Biochemist: The target is a CdiI immunity protein domain-containing protein from Erwiniaceae.

Target sequence: MDKININELDSMIYVYFGPNYTDFEPGHEIEPKIEAWLSWAGKGNKYALVDDIDLFLSECEDVEEDFAERYKGAFVPKLWGTTALEFLQLVRDRTVQSVKTL

Starting minibinder: MSELEMLIAEAYYLLERVKSKEKREMFKLLLDPMVEDVAQNPKNPVIRFIYKNDLKAIIFVLRRLVAQ

A model of the two together, with the target as the first chain:
């Protein structure tokens, strides 16, 4: 699990949802943070993020536990009113939608 | 020196100046795999472009952390 290359997902989470999450967008709501990431991301970043989410979901045994173990020091989805699966699905859907409008 | 290599150097320079040990360790865990991926794929323009964008965002955050 922890040997997979999901650097783009890690970067998005640590930068936009980590301990300094207000630096790119003020507030504590998930969708504005995703939009802030999408505004910084290039097309290659968006493709890489979708691939990373798909890889994480395919490799994990328990999405909630594996996500929590990986991001426990930066991002706890429950504190944002979501689950790891719900969060990842939302980010993936918005990213795919963003690529289609380019 | 390429823009990517300059961004990598600036990121580690700023990282060393972040006062919080926990935040230094977190951003080091983020940066080290990126640098390794670039080193193992030095001529891949897609990888270099992706991390160039990511490093710009990381540097933005690191500068604010250093200023605190």
């Amino acid at each position: 699990m922890d040997k997979i290359n999901i650097n783009e997902l890690d970067s998005m989470i640590y930068v936009y949802f980590g301990p300094n999450y207000t630096d790119f967008e003020p507030g504590h709501e998930i969708e504005p943070k995703i939009e802030a990431w999408l505004s910084w991301a290039g097309k290659g970043n968006k493709y890489a993020l979708v691939d990373d989410i798909d890889l994480f979901l395919s490799e994990c045994e328990d999405v909630e536990e594996d996500f929590a173990e990986r991001y426990k020091g930066a991002f706890v989805p429950k504190l944002w009113g979501t689950t790891a699966l719900e969060f990842l699905q939302l980010v993936r859907d918005r990213t795919v939608q963003s690529v289609k409008t380019l | 020196m390429s823009e990517l290599e300059m961004l990598i150097a600036e990121a580690y320079y700023l990282l060393e100046r972040v006062k919080s040990k926990e935040k230094r360790e977190m951003f080091k865990l983020l940066l080290d795999p990126m640098v390794e991926d670039v080193a193992q794929n030095p001529k891949n323009p897609v990888i270099r472009f992706i991390y160039k964008n990511d490093l710009k965002a990381i540097i933005f955050v690191l500068r604010r952390l250093v200023a605190q």

Structural biologist: Every structure and binding outcome here is a prediction, with no measurement behind it.

Biochemist: Does I50T/V61T disrupt the binder's association with the target?

Structural biologist: Yes, predicted association is weaker. Binder Ile50 rests on target Gly44 and Asn45, and binder Val61 on target Asn20 and Phe24. Threonines may be too polar for these spots, but the variant's placement is uncertain. The starting binder remains the parent sequence until a variant beats it.

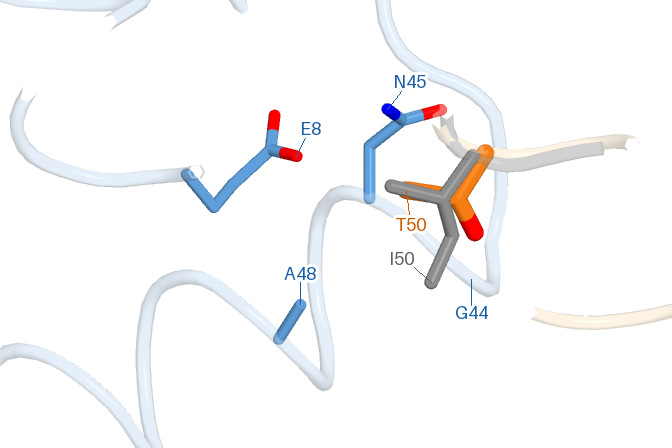
I50T beside target Gly44, Asn45 and Ala48, with the old side chain gray, the new orange and target residues blue. The close-ups each come from a single predicted structure, whose polar contacts are dashed; the description keeps to bonds found in a majority of the models.

Biochemist: Is L29W a gain or a loss for binding?

Structural biologist: A predicted gain. Binder Leu29 has no steady contact, whereas tryptophan reaches target Asp10, Tyr14 and Arg70, and binder Met26 picks up target Gly73. The broad ring probably covers surface that leucine cannot reach. This becomes the parent sequence.

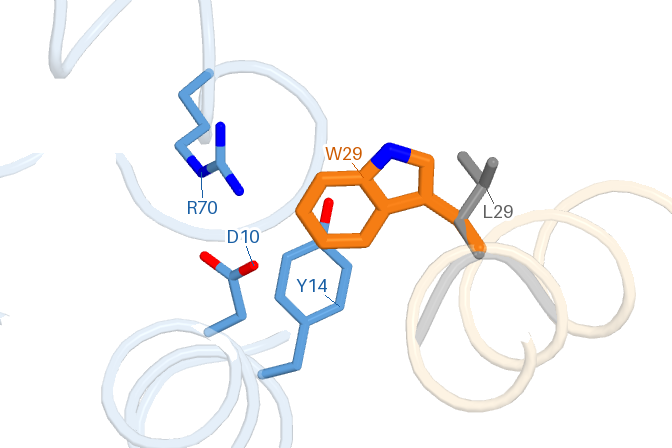
L29W with target Asp10, Tyr14 and Arg70.

Biochemist: Does I50T/D54Y improve complementarity at the interface?

Structural biologist: No, predicted binding worsens sharply, with no reliable placement. In the parent sequence, Asp54 and the Ile50 backbone both hydrogen-bond to target Asn45. Tyrosine removes a negative charge near target Glu8, but may be too bulky to preserve that bonding.

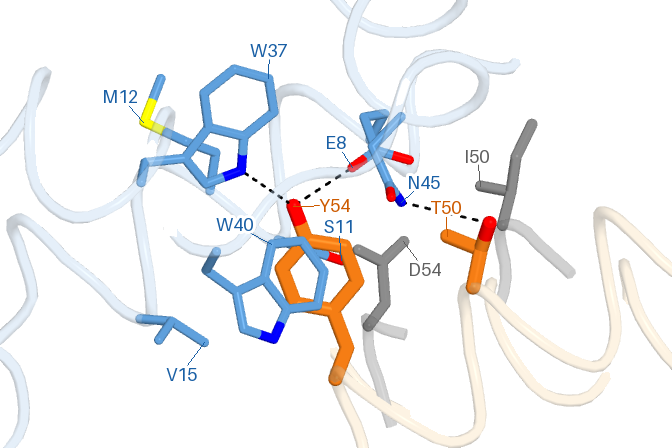
I50T/D54Y with target Glu8, Trp40 and Asn45.

Biochemist: Tell me if P33G/A57M compromises binding.

Structural biologist: Yes, modelled binding is compromised, despite added contacts. Binder Gly33 makes a backbone hydrogen bond to target Asn7, and binder Met57 extends alanine's packing on target Phe24 and Trp40 to Val15 and Tyr16. Binder Lys23 bonds to target Asn20, but binder Phe60 leaves target Asp23. Methionine may crowd the interface, or glycine may loosen the helix.

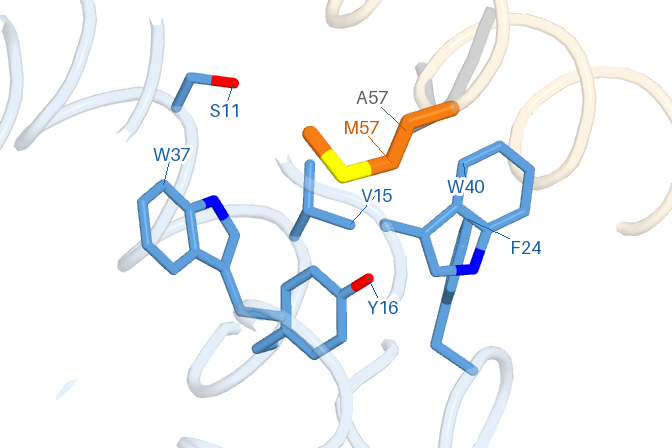
A57M among target Val15, Tyr16, Phe24 and Trp40.

Biochemist: Does F27W/W29A disrupt association?

Structural biologist: Yes, severely, by prediction. Binder Trp27 gains target Tyr14 and Val15, but binder Ala29 gives up target Asp10, Tyr14 and Arg70, and binder Met26 loses target Gly73. The new ring apparently cannot stand in for the old one.

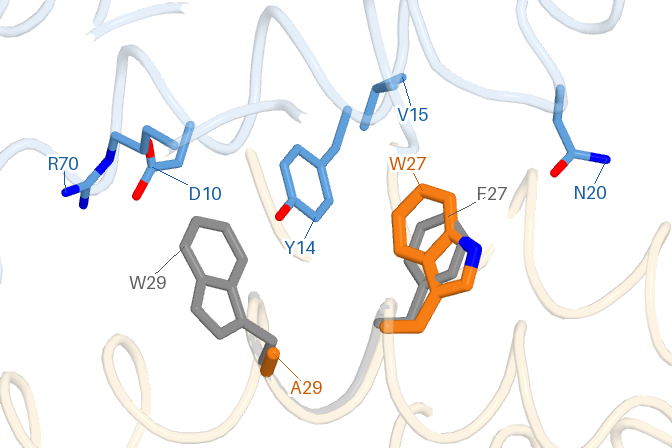
F27W/W29A with target Asp10, Tyr14, Val15 and Arg70.

Biochemist: In your view, is P33H/D37Q a gain or a loss?

Structural biologist: A large predicted loss. Binder Pro33 only grazes target Asn7, while binder Asp37 hydrogen-bonds to target Asn5. Disturbing that bond could matter, but the variant's geometry is too uncertain to tell.

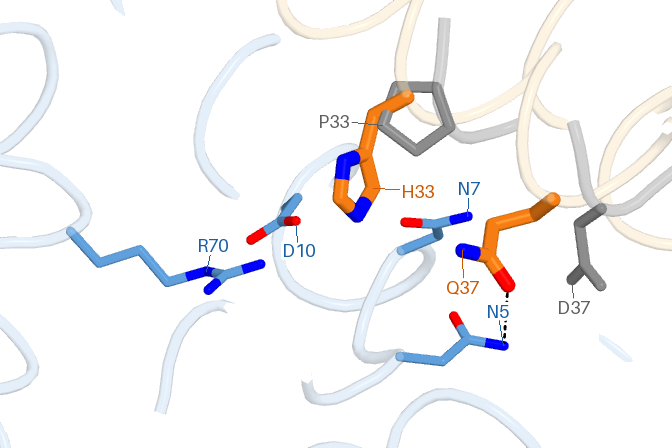
P33H/D37Q near target Asn5, Asn7 and Asp10.

Biochemist: Does A57W improve the fit?

Structural biologist: No, computed binding is far worse, and no clear docking emerges. Binder Ala57 already sits against target Phe24 and Trp40, so there is probably no room for a large ring. The methionine variant fits that reading.

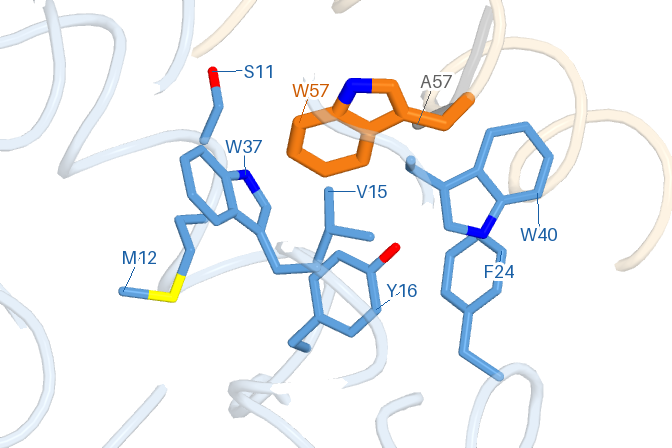
A57W among target Val15, Tyr16, Phe24 and Trp40.

Biochemist: Tell me if L30E/I58Q compromises binding.

Structural biologist: Yes, heavily, in the prediction. Binder Leu30 lies against target Asp10 and Ser11, and binder Ile58 skims target Ser11 and Val15. The new contacts are unresolved, but both substitutions remove hydrophobic surface, and glutamate could repel target Asp10.

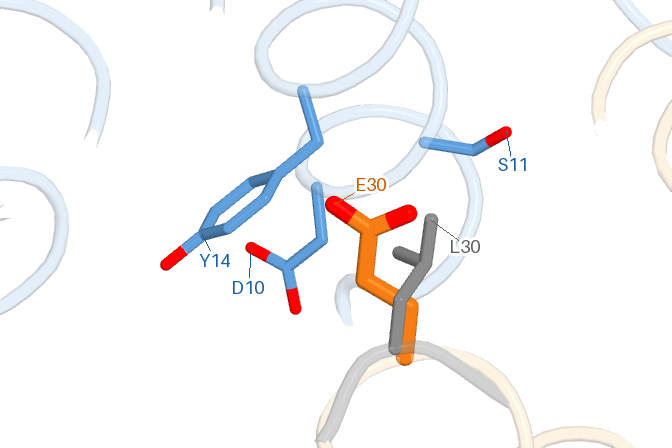
L30E overlaid on the parent sequence's pose, with target Asp10, Ser11 and Tyr14.

Biochemist: Does W29Q/A57D disrupt association?

Structural biologist: Yes, predicted association falls steeply, leaving no dependable arrangement. The binder loses the ring covering target Asp10, Tyr14 and Arg70, and puts a charge where alanine meets target Phe24 and Trp40. Either could be costly.

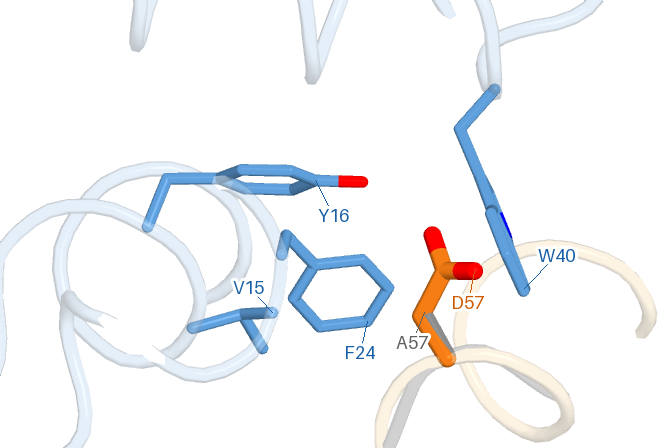
A57D overlaid on the parent sequence's pose, with target Phe24 and Trp40.

Biochemist: Is M26I/L65H a gain or a loss?

Structural biologist: A large computed loss. Binder Met26 contacts target Tyr14, Pro19 and Gly73, and binder Leu65 meets target Asn20. Branched isoleucine may fit less well than flexible methionine, but the variant cannot be placed reliably, and histidine may contribute.

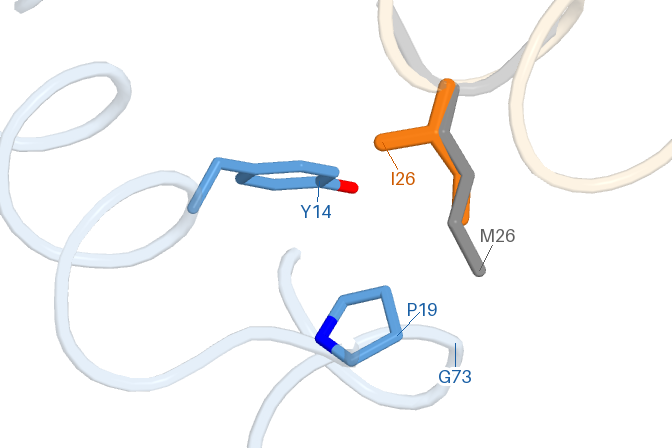
M26I overlaid on the parent sequence's pose, with target Tyr14, Pro19 and Gly73.

Biochemist: Does P33K/I58L improve complementarity?

Structural biologist: Yes, predicted binding improves. Where proline hardly reaches target Asn7, binder Lys33 packs against it, bonds to it through the backbone and forms a salt bridge with target Asp10, though near the positive Arg70. Binder Leu58 only brushes target Val15. Binder Phe60 gains target Trp40, while binder Met26 and Trp29 lose target Gly73 and Arg70, respectively. Lysine's contacts are a plausible explanation, but neither substitution is isolated. Both enter the parent sequence.

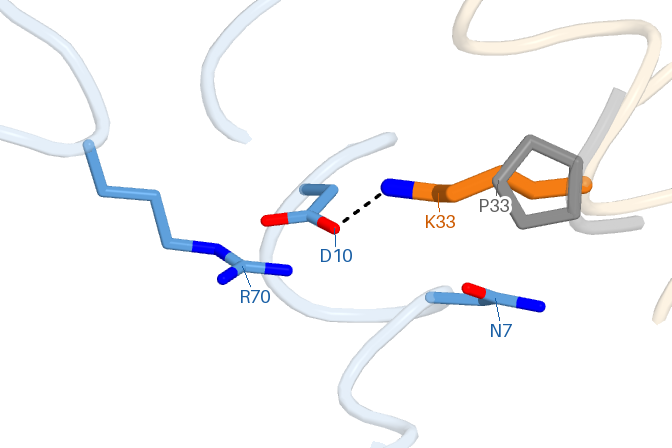
P33K with target Asn7, Asp10 and Arg70.

Biochemist: Tell me if M26Y/Q68Y compromises binding.

Structural biologist: Yes, binding is predicted to weaken. Binder Tyr26 keeps target Tyr14 and Pro19, adds Ala74 and hydrogen-bonds to the Tyr14 backbone. Binder Tyr68 loses glutamine's faint touch on target Asn20. These contacts don't explain the decline.

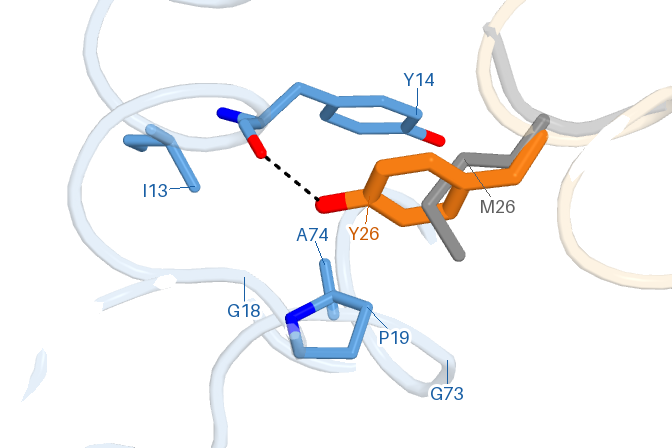
M26Y with target Tyr14, Pro19 and Ala74.

Biochemist: Does W29K/D54L disrupt association?

Structural biologist: Yes, modelled association is much weaker, with no settled orientation. Lysine replaces the ring lying on target Asp10 and Tyr14, and leucine's side chain cannot reproduce binder Asp54's hydrogen bond to target Asn45. Both changes may count.

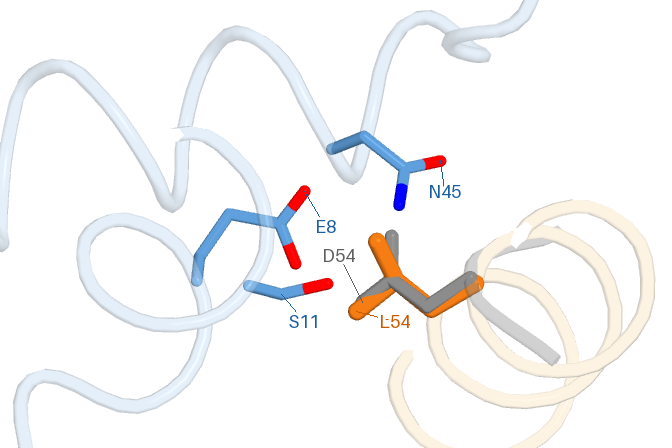
D54L overlaid on the parent sequence's pose, with target Glu8, Ser11 and Asn45.

Biochemist: Would you call M26Y/F60M a gain or a loss?

Structural biologist: A large predicted loss. Binder Met26 lies on target Tyr14 and Pro19, and binder Phe60 on target Asp23, Phe24 and Trp40. The new contacts are unclear. The milder result for M26Y/Q68Y hints that the phenylalanine ring matters, without proving it.

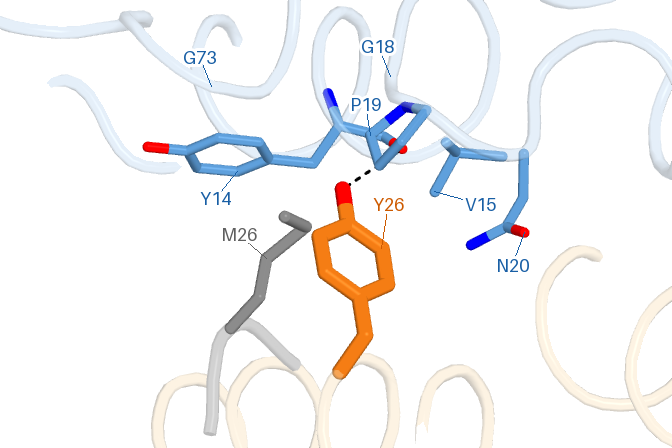
M26Y with target Tyr14, Pro19 and Asn20.

Biochemist: Does L30H/D54L improve complementarity?

Structural biologist: No, expected binding worsens greatly, and the complex is poorly defined. Histidine puts a polar ring where leucine meets target Asp10 and Ser11, while binder position 54 again loses the group that bonds to target Asn45. Either may mismatch its surroundings.

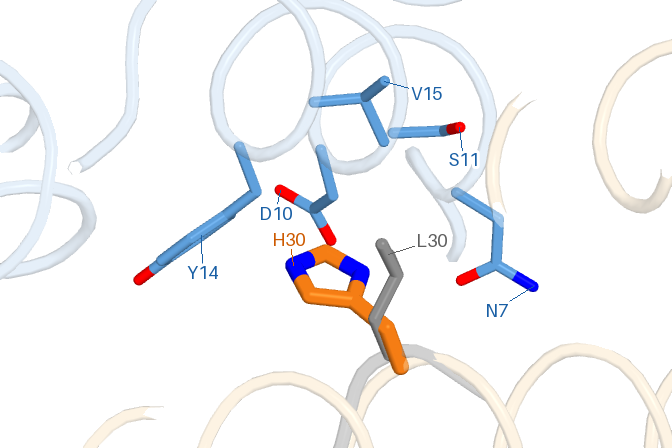
L30H overlaid on the parent sequence's pose, with target Asp10, Ser11 and Tyr14.

Biochemist: Tell me if F49E/R64K compromises binding.

Structural biologist: It doesn't; it strengthens predicted binding. Binder Phe49 grazes target Gly42 and Asn45, and glutamate grazes only Asn45. Binder Lys64 stays against target Asp23 but lacks arginine's salt bridge, so the contacts don't account for the gain. Both substitutions join the parent sequence.

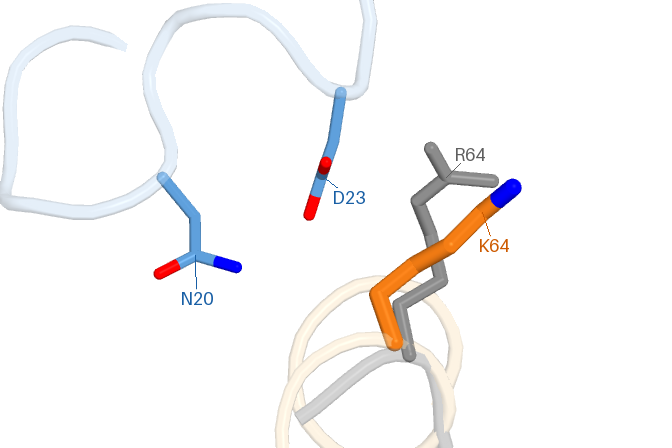
R64K with target Asn20 and Asp23.

Biochemist: Does Y51F/K56L disrupt association?

Structural biologist: Yes, strongly, by prediction. Binder Tyr51 packs against and hydrogen-bonds to target Asn7, whereas phenylalanine, lacking the hydroxyl, holds no steady contact. Binder position 56 only skims target Trp40 with either residue. The hydroxyl may matter, though K56L could share the blame.

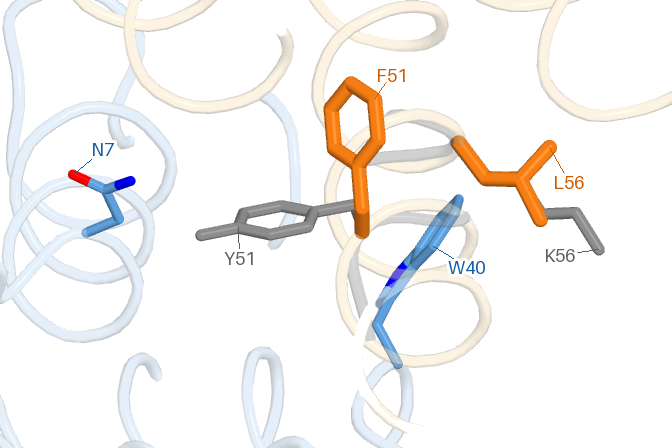
Y51F/K56L with target Asn7 and Trp40.

Biochemist: Is A9V/L65E a gain or a loss?

Structural biologist: A computed gain. Binder Glu65 replaces leucine's packing on target Asn20 with a hydrogen bond, which plausibly suits that amide, and binder Leu30 regains target Tyr14. Binder position 9 has no steady target contact either way, though valine could act through the fold. Both are carried forward.

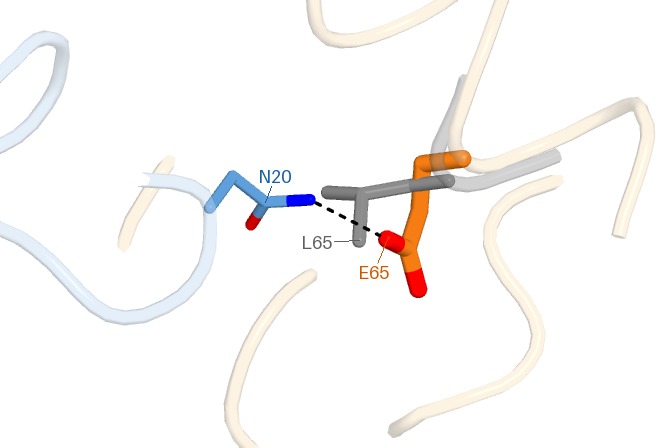
L65E with target Asn20.

Biochemist: Does W29K/K33S improve complementarity?

Structural biologist: No, predicted binding worsens. Binder Lys29 loses tryptophan's packing on target Asp10 and Tyr14. Binder Ser33 keeps the backbone bond to target Asn7 but loses the packing there and the salt bridge to target Asp10. Lysine at the new position apparently cannot compensate.

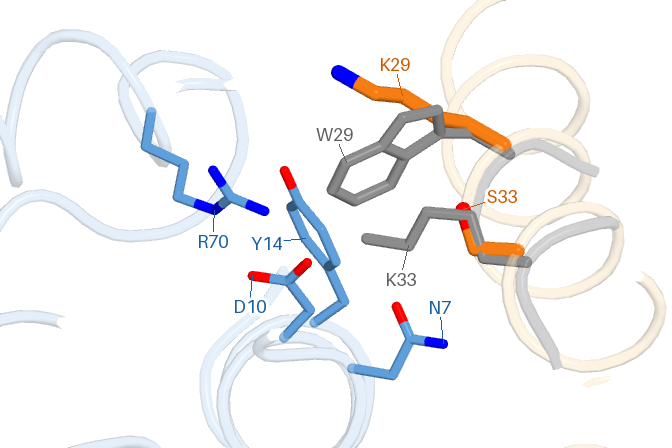
W29K/K33S with target Asn7, Asp10, Tyr14 and Arg70.

Biochemist: Which sequence is best overall?

Structural biologist: The one carrying A9V/L29W/P33K/F49E/I58L/R64K/L65E. Its interface is confidently modelled, and it is predicted to bind far better than the start.

Its sequence: MSELEMLIVEAYYLLERVKSKEKREMFKWLLDKMVEDVAQNPKNPVIREIYKNDLKALIFVLRKEVAQ

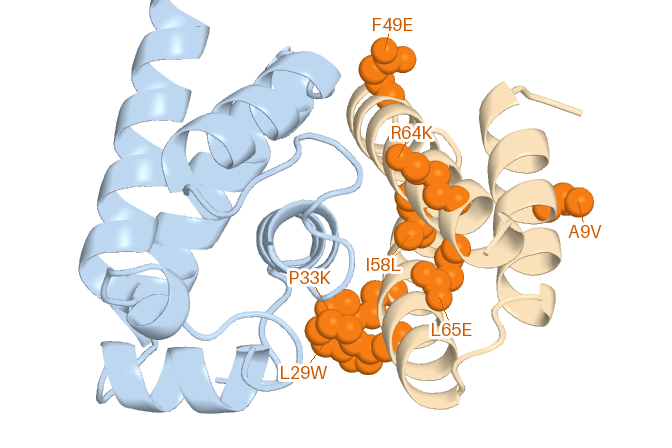
The final complex, with the target pale blue, the binder pale orange and side chains that differ from the start as orange spheres.

Biochemist: What does this target want from a binder?

Structural biologist: The predictions favor an interface built on the binder's second and third helices. On the second, they favor a large aromatic at 29 against target Asp10 and Tyr14, the only gain traced to a single substitution. Hydrophobic binder Met26 and Leu30 also cover target Tyr14, binder Lys33 pairs with target Asp10, and binder Asp37 bonds to target Asn5.

On the third, they favor small Ala57 and aromatic Phe60 against target Phe24 and Trp40, with nonpolar binder Ile50 and Val61 adding packing. They also favor hydrogen-bond partners for the target's asparagines: binder Tyr51 for Asn7, binder Asn53 and Asp54 for Asn45, and binder Glu65 for Asn20.

They disfavor bulk at binder position 57. With less certainty, since these substitutions come in pairs, they also disfavor charge at 57, polar residues at 30, hydrophobic ones at 54, replacing Met26, and removing the rings at 29 and 60 or the hydroxyl at 51.